Side-chain substitutions in a minibinder against ribonuclease M5

The target is ribonuclease M5 from Acholeplasmataceae, or possibly one domain of it: MKQKIYVVEGTHDETLLKQIDPNIRTVSVGGSQIKEDVIQFLKTYEDKFQIILLLDPDYTGEQIRKRIAKHLTNPTHIFVQKHKAISKNKKKIGVEHLSLEDLKTMLLHEVQELPKVESITLDSLYKLGLSGQTDSKAKRDYLTSKLNLTYSNSKTLIQRLNWLGLSYKDLEDILYASS

The starting design is a helical minibinder of 94 residues: GEAELAAAYKKKYKKIAKDAKKFGKKLQKKAKKLAKKGSPRGKKMLQFSNAMLVVTQDFQDNVADPNLNSAQLLDRYKDFMFQYNFHLKMYKAQ

A model of the two together, with the target as the first chain:
Amino acid sequence: MKQKIYVVEGTHDETLLKQIDPNIRTVSVGGSQIKEDVIQFLKTYEDKFQIILLLDPDYTGEQIRKRIAKHLTNPTHIFVQKHKAISKNKKKIGVEHLSLEDLKTMLLHEVQELPKVESITLDSLYKLGLSGQTDSKAKRDYLTSKLNLTYSNSKTLIQRLNWLGLSYKDLEDILYASS
Amino acid sequence: GEAELAAAYKKKYKKIAKDAKKFGKKLQKKAKKLAKKGSPRGKKMLQFSNAMLVVTQDFQDNVADPNLNSAQLLDRYKDFMFQYNFHLKMYKAQ
């Protein structure tokens, strides 16, 4: 089993992870701009380490995730629930605002990027009621909560569902199976 | 600064959303006439025009949200355009 490297946005995130495991390997990207040496390091060592993307559940974090992931073959994703990453004054969102218990739980829900299988499309979202219905927002929130995903936009949701290797039938079962 | 940029986006996006709503309602009326005649094409056109109006309303709600910054507003605009244009394309393909 490969040793893990966690890619985070900033040094505060690294500090939080090291409270859980002092020997944890982390790389910070330095905010919204990703240093080229970070990208080259991750590309060079992807075959030796499991690269884990643990980024803020906001627009900036998702942009960083996309930019890094396109340079990697098989990164692992941790998707932080937005409501658990909000600061006490409600003005900031980030991994650094997670409780240690929440962070530990989220590290158990790693998402490995599967080979590119694009079974889910915007048409899939429409047919499932995840787009274009008055209750579509509620359905998207329910689906993302069940999958430990965060919703940002429909393109990102489609990408994440395909990364998980989920089929139309899988989504239909989550949303509409008798419970 | 940021506050002025967000205000400019809201003003622009309010007009875009109003125009999208007018156009969606025009397509909805056309689809309703065909659907009343029992046309399967008309029923599908109605579904897609209804979806256009729903995503437009969601966008209007986002534009009215005082807590969104300029980057979030731009993201919501791009997502609105992506979904709206998909449903429009499907409407036209019937």

The target site combines hydrophobic and aromatic helix residues (L122, Y126, I158) with polar and charged ones (D123, K137, R140, S154, K155). Loops contribute S131 to T134, Y151 and N153. Nothing here has been measured: the structures are predictions, and every statement about binding is inferred from them. Each mutant is made from and compared with the best design so far, called the reference. All mutations are in the binder.

The first mutant carries D79S and Q83L in helix 3. Neither original residue has assignable contacts, because the starting design cannot be placed reliably on the target. Predicted affinity decreases. The mutant's placement is also uncertain, so no contact explains the loss.

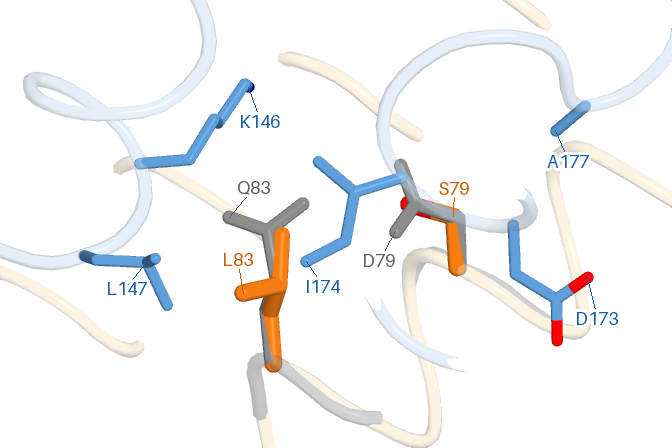
D79S and Q83L near target K146, L147 and I174, with the old binder overlaid on the new pose, old side chains in gray, new ones in orange and target residues in blue. These views use one predicted model apiece and draw its polar contacts as dashes; the text counts only contacts that most of the models share.

N50I and F86H make helix 2 more hydrophobic and helix 3 more polar, again at positions without known partners. This mutant is predicted to bind more weakly. Its pose is unresolved, as is the cause.

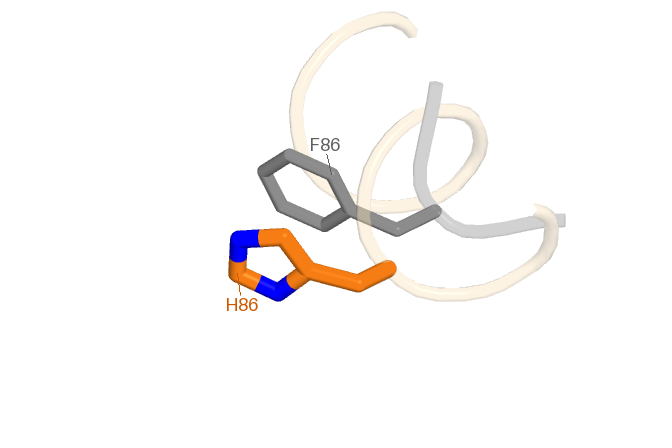
F86H, with the old binder overlaid on the new pose and no target residue close enough to draw.

Q47R and N50G replace two helix 2 amides, neither with a defined contact. Predicted binding is essentially unchanged. Adding a charge and removing a side chain leave the binder without a settled position, and the starting design remains the reference.

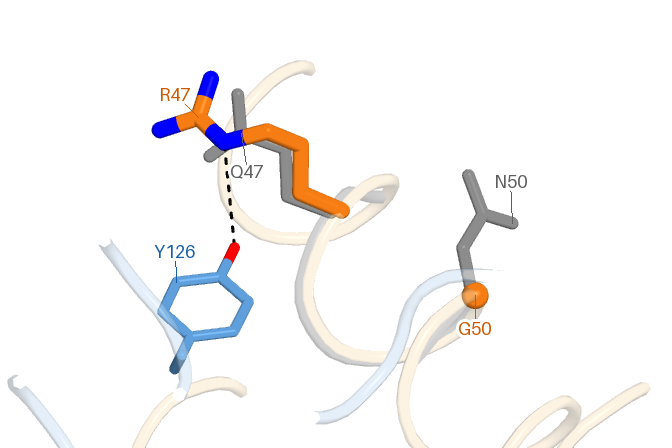
Q47R and N50G, shown with target Y126.

D75L exchanges a helix 3 carboxylate with no established partner for a hydrophobic group. Computed binding stays about level. L75 is modelled against target Y45, L164 and L166, outside the site described above, but this brings no evident advantage and is not retained.

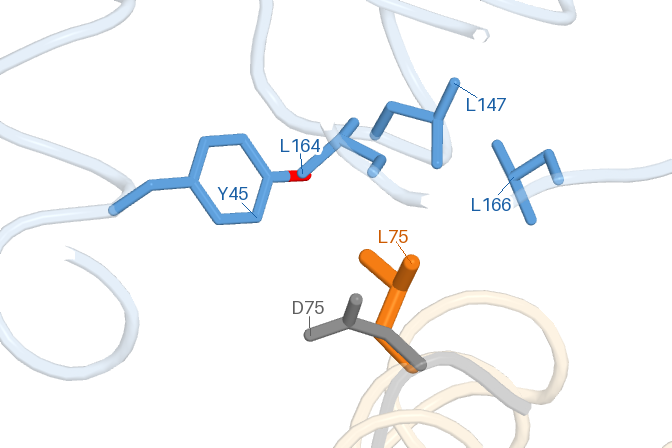
D75L near target Y45, L164 and L166, with the old binder overlaid on the new pose.

F48Y adds a hydroxyl to a helix 2 ring whose contacts are undetermined. Predicted affinity increases greatly, and the mutant becomes the reference. The binder now has a well-defined pose, with Y48 resting against target Y126. Tyrosine may suit a partly exposed aromatic contact, although no hydrogen bond to the target accounts for so large an effect.

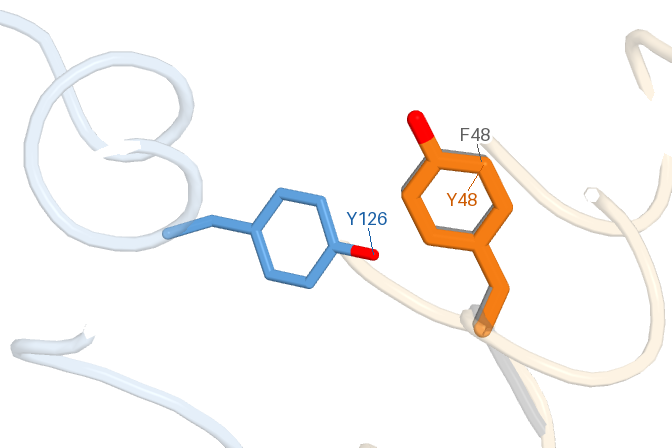
F48Y beside target Y126.

F59L and F82L replace two rings with leucines. F59 in helix 2 has no persistent target contact, whereas F82 in helix 3 lies against target L122, S154, K155 and I158. Predicted binding is weaker. L82 reaches only L122 and K155, and hydrogen bonds from binder D75 to target Y151 and from binder Q83 to target R140 disappear. Leucine probably covers this surface less well, though F59L could also disturb the binder's fold.

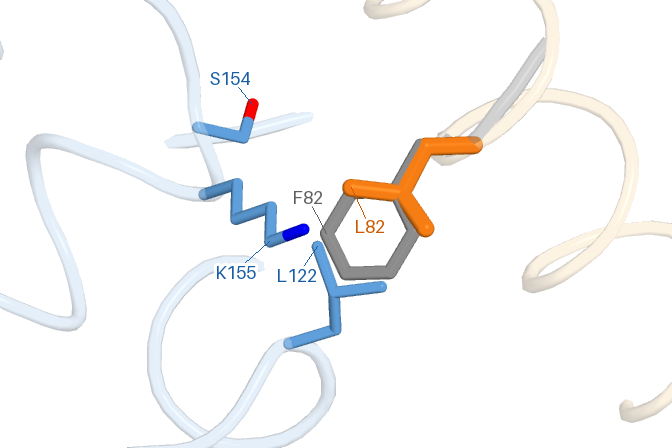
F82L near target L122, S154 and K155, with the old binder overlaid on the new pose.

Y48I and F82A remove the rings that meet target Y126 and the patch around L122, respectively. Computed binding goes down sharply. The complex loses its defined arrangement, plausibly because isoleucine and alanine cannot replace two broad aromatic surfaces. Their separate effects are unknown.

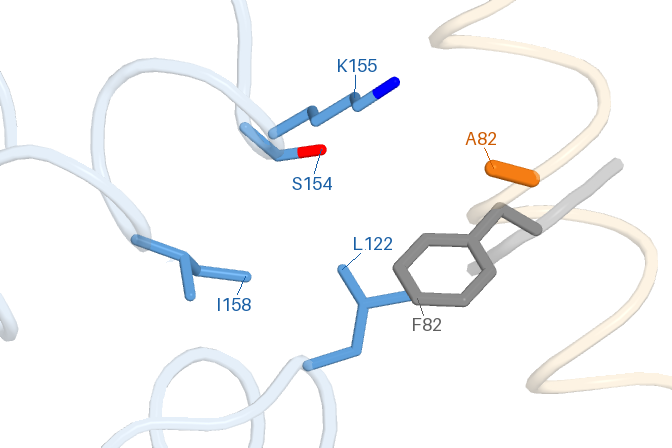
F82A with target L122, S154, K155 and I158.

F82Y adds a hydroxyl to the ring at that patch, while H87F replaces a helix 3 histidine that touches target Y126 and hydrogen-bonds to S131. The mutant is predicted to bind much more tightly, and both mutations are carried forward. Y82 keeps target L122, S154 and K155 but leaves I158, and F87 spans Y126, S131 and G132. Binder Q83 trades its bond to target R140 for contact with L122, and binder F86 leaves target Y126. A nonpolar ring may fit against Y126 and the loop better than histidine does, but neither mutation can be credited alone.

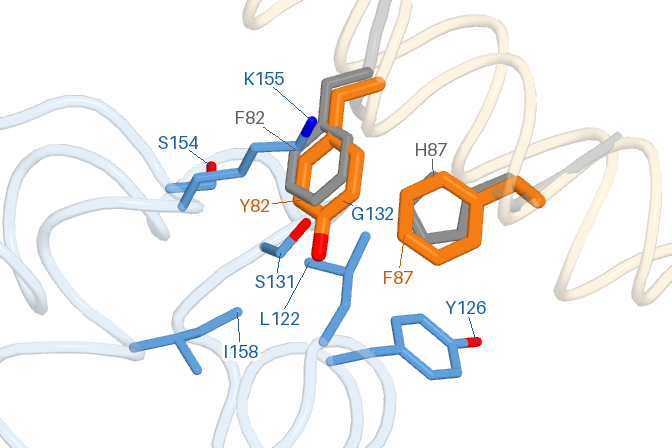
F82Y and H87F among target L122, Y126, S131, G132, S154 and K155.

D75L is now made in this reference, where D75 hydrogen-bonds to target N153. Predicted affinity decreases steeply. No reliable pose remains, probably in part because leucine cannot accept that bond. A mutation that is neutral in a poorly placed binder can thus be costly once the residue has a partner.

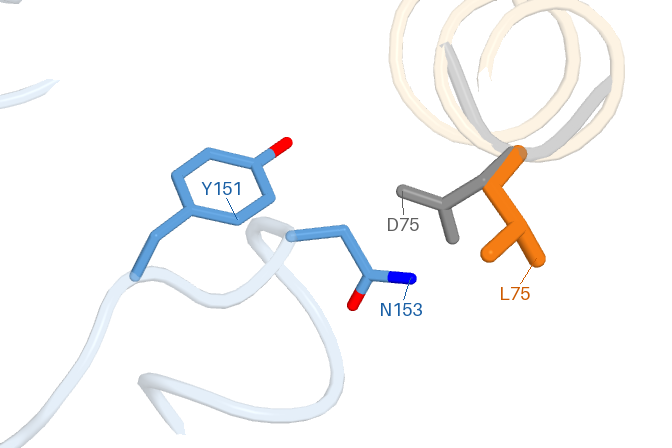
D75L near target Y151 and N153, with the mutant overlaid on the earlier pose.

V54L enlarges a helix 2 residue touching target G132, Q133 and T134, and F87M replaces the ring on target Y126, S131 and G132. Computed binding goes down. L54 loses T134 and M87 retains only S131, while binder F86 regains target Y126 and binder Q83 leaves target L122. Flexible methionine may substitute poorly for a flat ring, or leucine may be too bulky beside the loop.

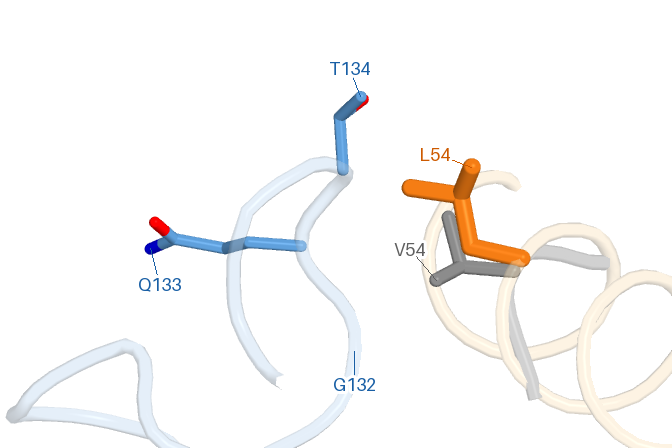
V54L beside target G132, Q133 and T134.

F86A truncates a helix 3 side chain that sits against target L122 and D123. The mutant is predicted to bind more weakly. A86 touches only L122. Binder A51, Y82 and M90 gain contacts with target Y126, I158 and D123, respectively, but these apparently do not make up for the missing ring.

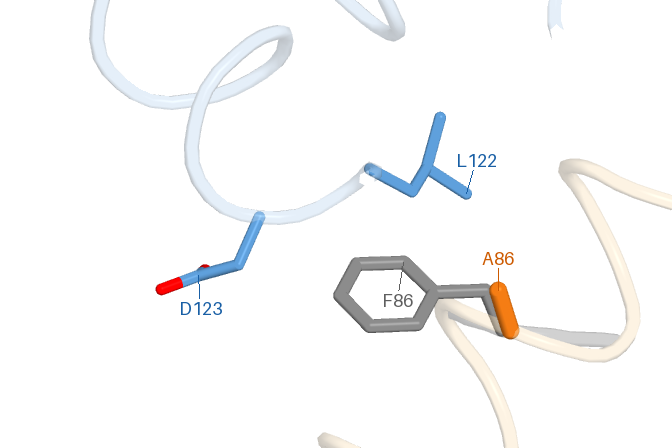
F86A with target L122 and D123.

Y48F removes the hydroxyl from the ring on target Y126, and D75E lengthens the carboxylate bonded to target N153. Predicted binding is much weaker. Both residues keep their partners, and E75 also rests against N153, yet binder R76 loses its hold on target Y151 and binder D79 no longer fits closely against target S154. The longer acid may displace its neighbors, though the earlier effect of F48Y suggests that the lost hydroxyl matters too.

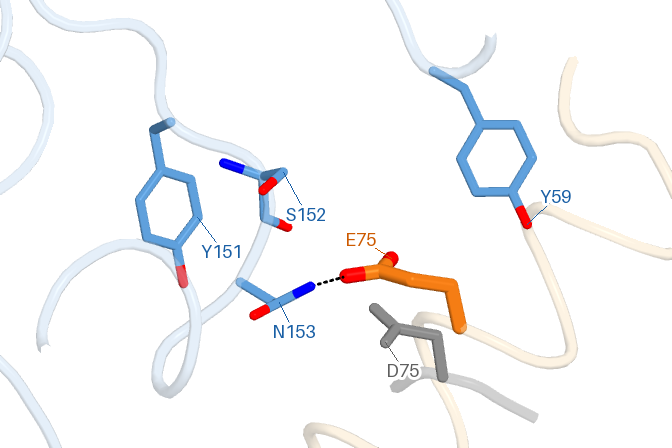
D75E near target Y59, Y151, S152 and N153.

D79N neutralizes an aspartate that contacts target N153 and hydrogen-bonds to both the backbone and side chain of S154. It is paired with F86N, which replaces the ring on target L122 and D123. Predicted affinity decreases markedly. The binder can no longer be positioned with confidence. An amide may accept those bonds less well than a carboxylate, and asparagine offers little hydrophobic surface to L122, so either mutation could be responsible.

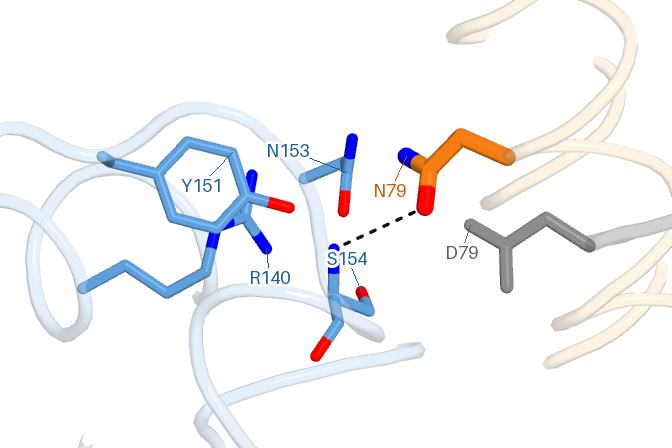
D79N with target R140, Y151, N153 and S154.

D75F puts an aromatic ring in place of the carboxylate bonded to target N153. Computed binding goes down by a wide margin. As with leucine in this reference, the pose becomes uncertain, suggesting that hydrophobic bulk cannot stand in for the polar interaction.

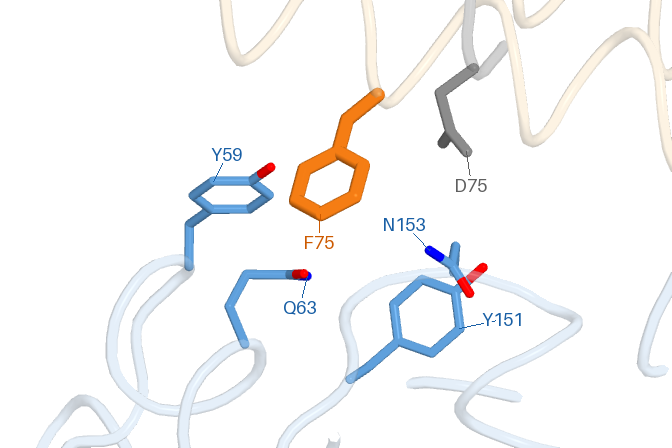
D75F near target Y59, Q63, Y151 and N153.

V54A shortens the residue against target G132 to T134, and D58E extends a helix 2 acid that has no lasting target contact. Predicted binding is stronger, and the mutant becomes the reference. A54 keeps G132 and Q133, E58 forms a salt bridge with target R140, and binder A51 gains contact with target Y126. The extra methylene probably brings the charge within reach of the arginine, and alanine may allow a closer approach, but the two effects are not separated.

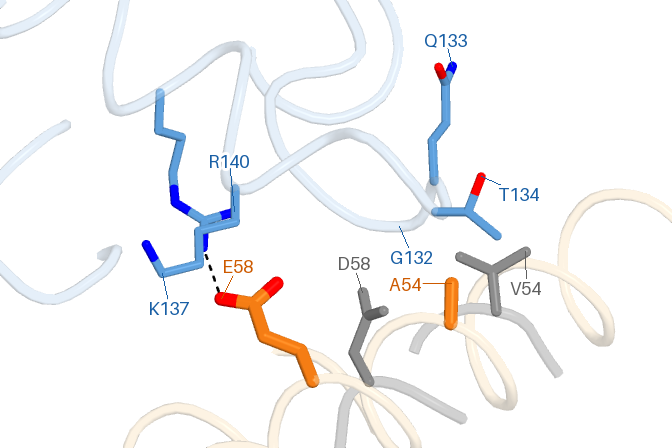
V54A and D58E with target G132, Q133, T134, K137 and R140.

This last mutant is the best overall. It carries F48Y, V54A, D58E, F82Y and H87F, has a confidently modelled interface, and is predicted to bind far more tightly than the starting design: GEAELAAAYKKKYKKIAKDAKKFGKKLQKKAKKLAKKGSPRGKKMLQYSNAMLAVTQEFQDNVADPNLNSAQLLDRYKDFMYQYNFFLKMYKAQ

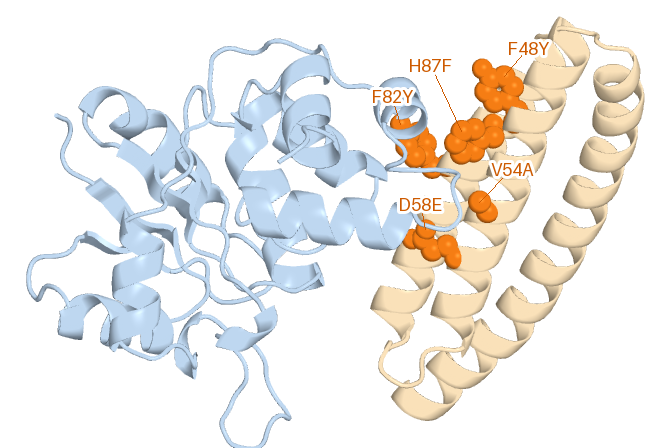
The final complex, with the target in pale blue, the binder in pale orange and side chains that differ from the start as orange spheres.

For this target, the predictions favor an aromatic cluster supported by precisely placed polar groups. Binder Y48 and F87, joined by the small A51, cover target Y126 and the adjacent loop, while binder Y82 and F86 meet the surface around target L122. Single mutations support tyrosine over phenylalanine at 48 and phenylalanine over alanine at 86. The preferences at 82 and 87 rest on paired mutations.

Among the polar contacts, binder D75 hydrogen-bonds to target Y151 and N153, R76 to Y151, D79 to S154, and Q83 to S131 and S154. A small residue at 54 is favored together with a glutamate at 58 that can reach target R140. The predictions argue against hydrophobic residues at 75 and against replacing the interface rings with small or aliphatic side chains. With less certainty, they also disfavor lengthening the acid at 75 or neutralizing the one at 79.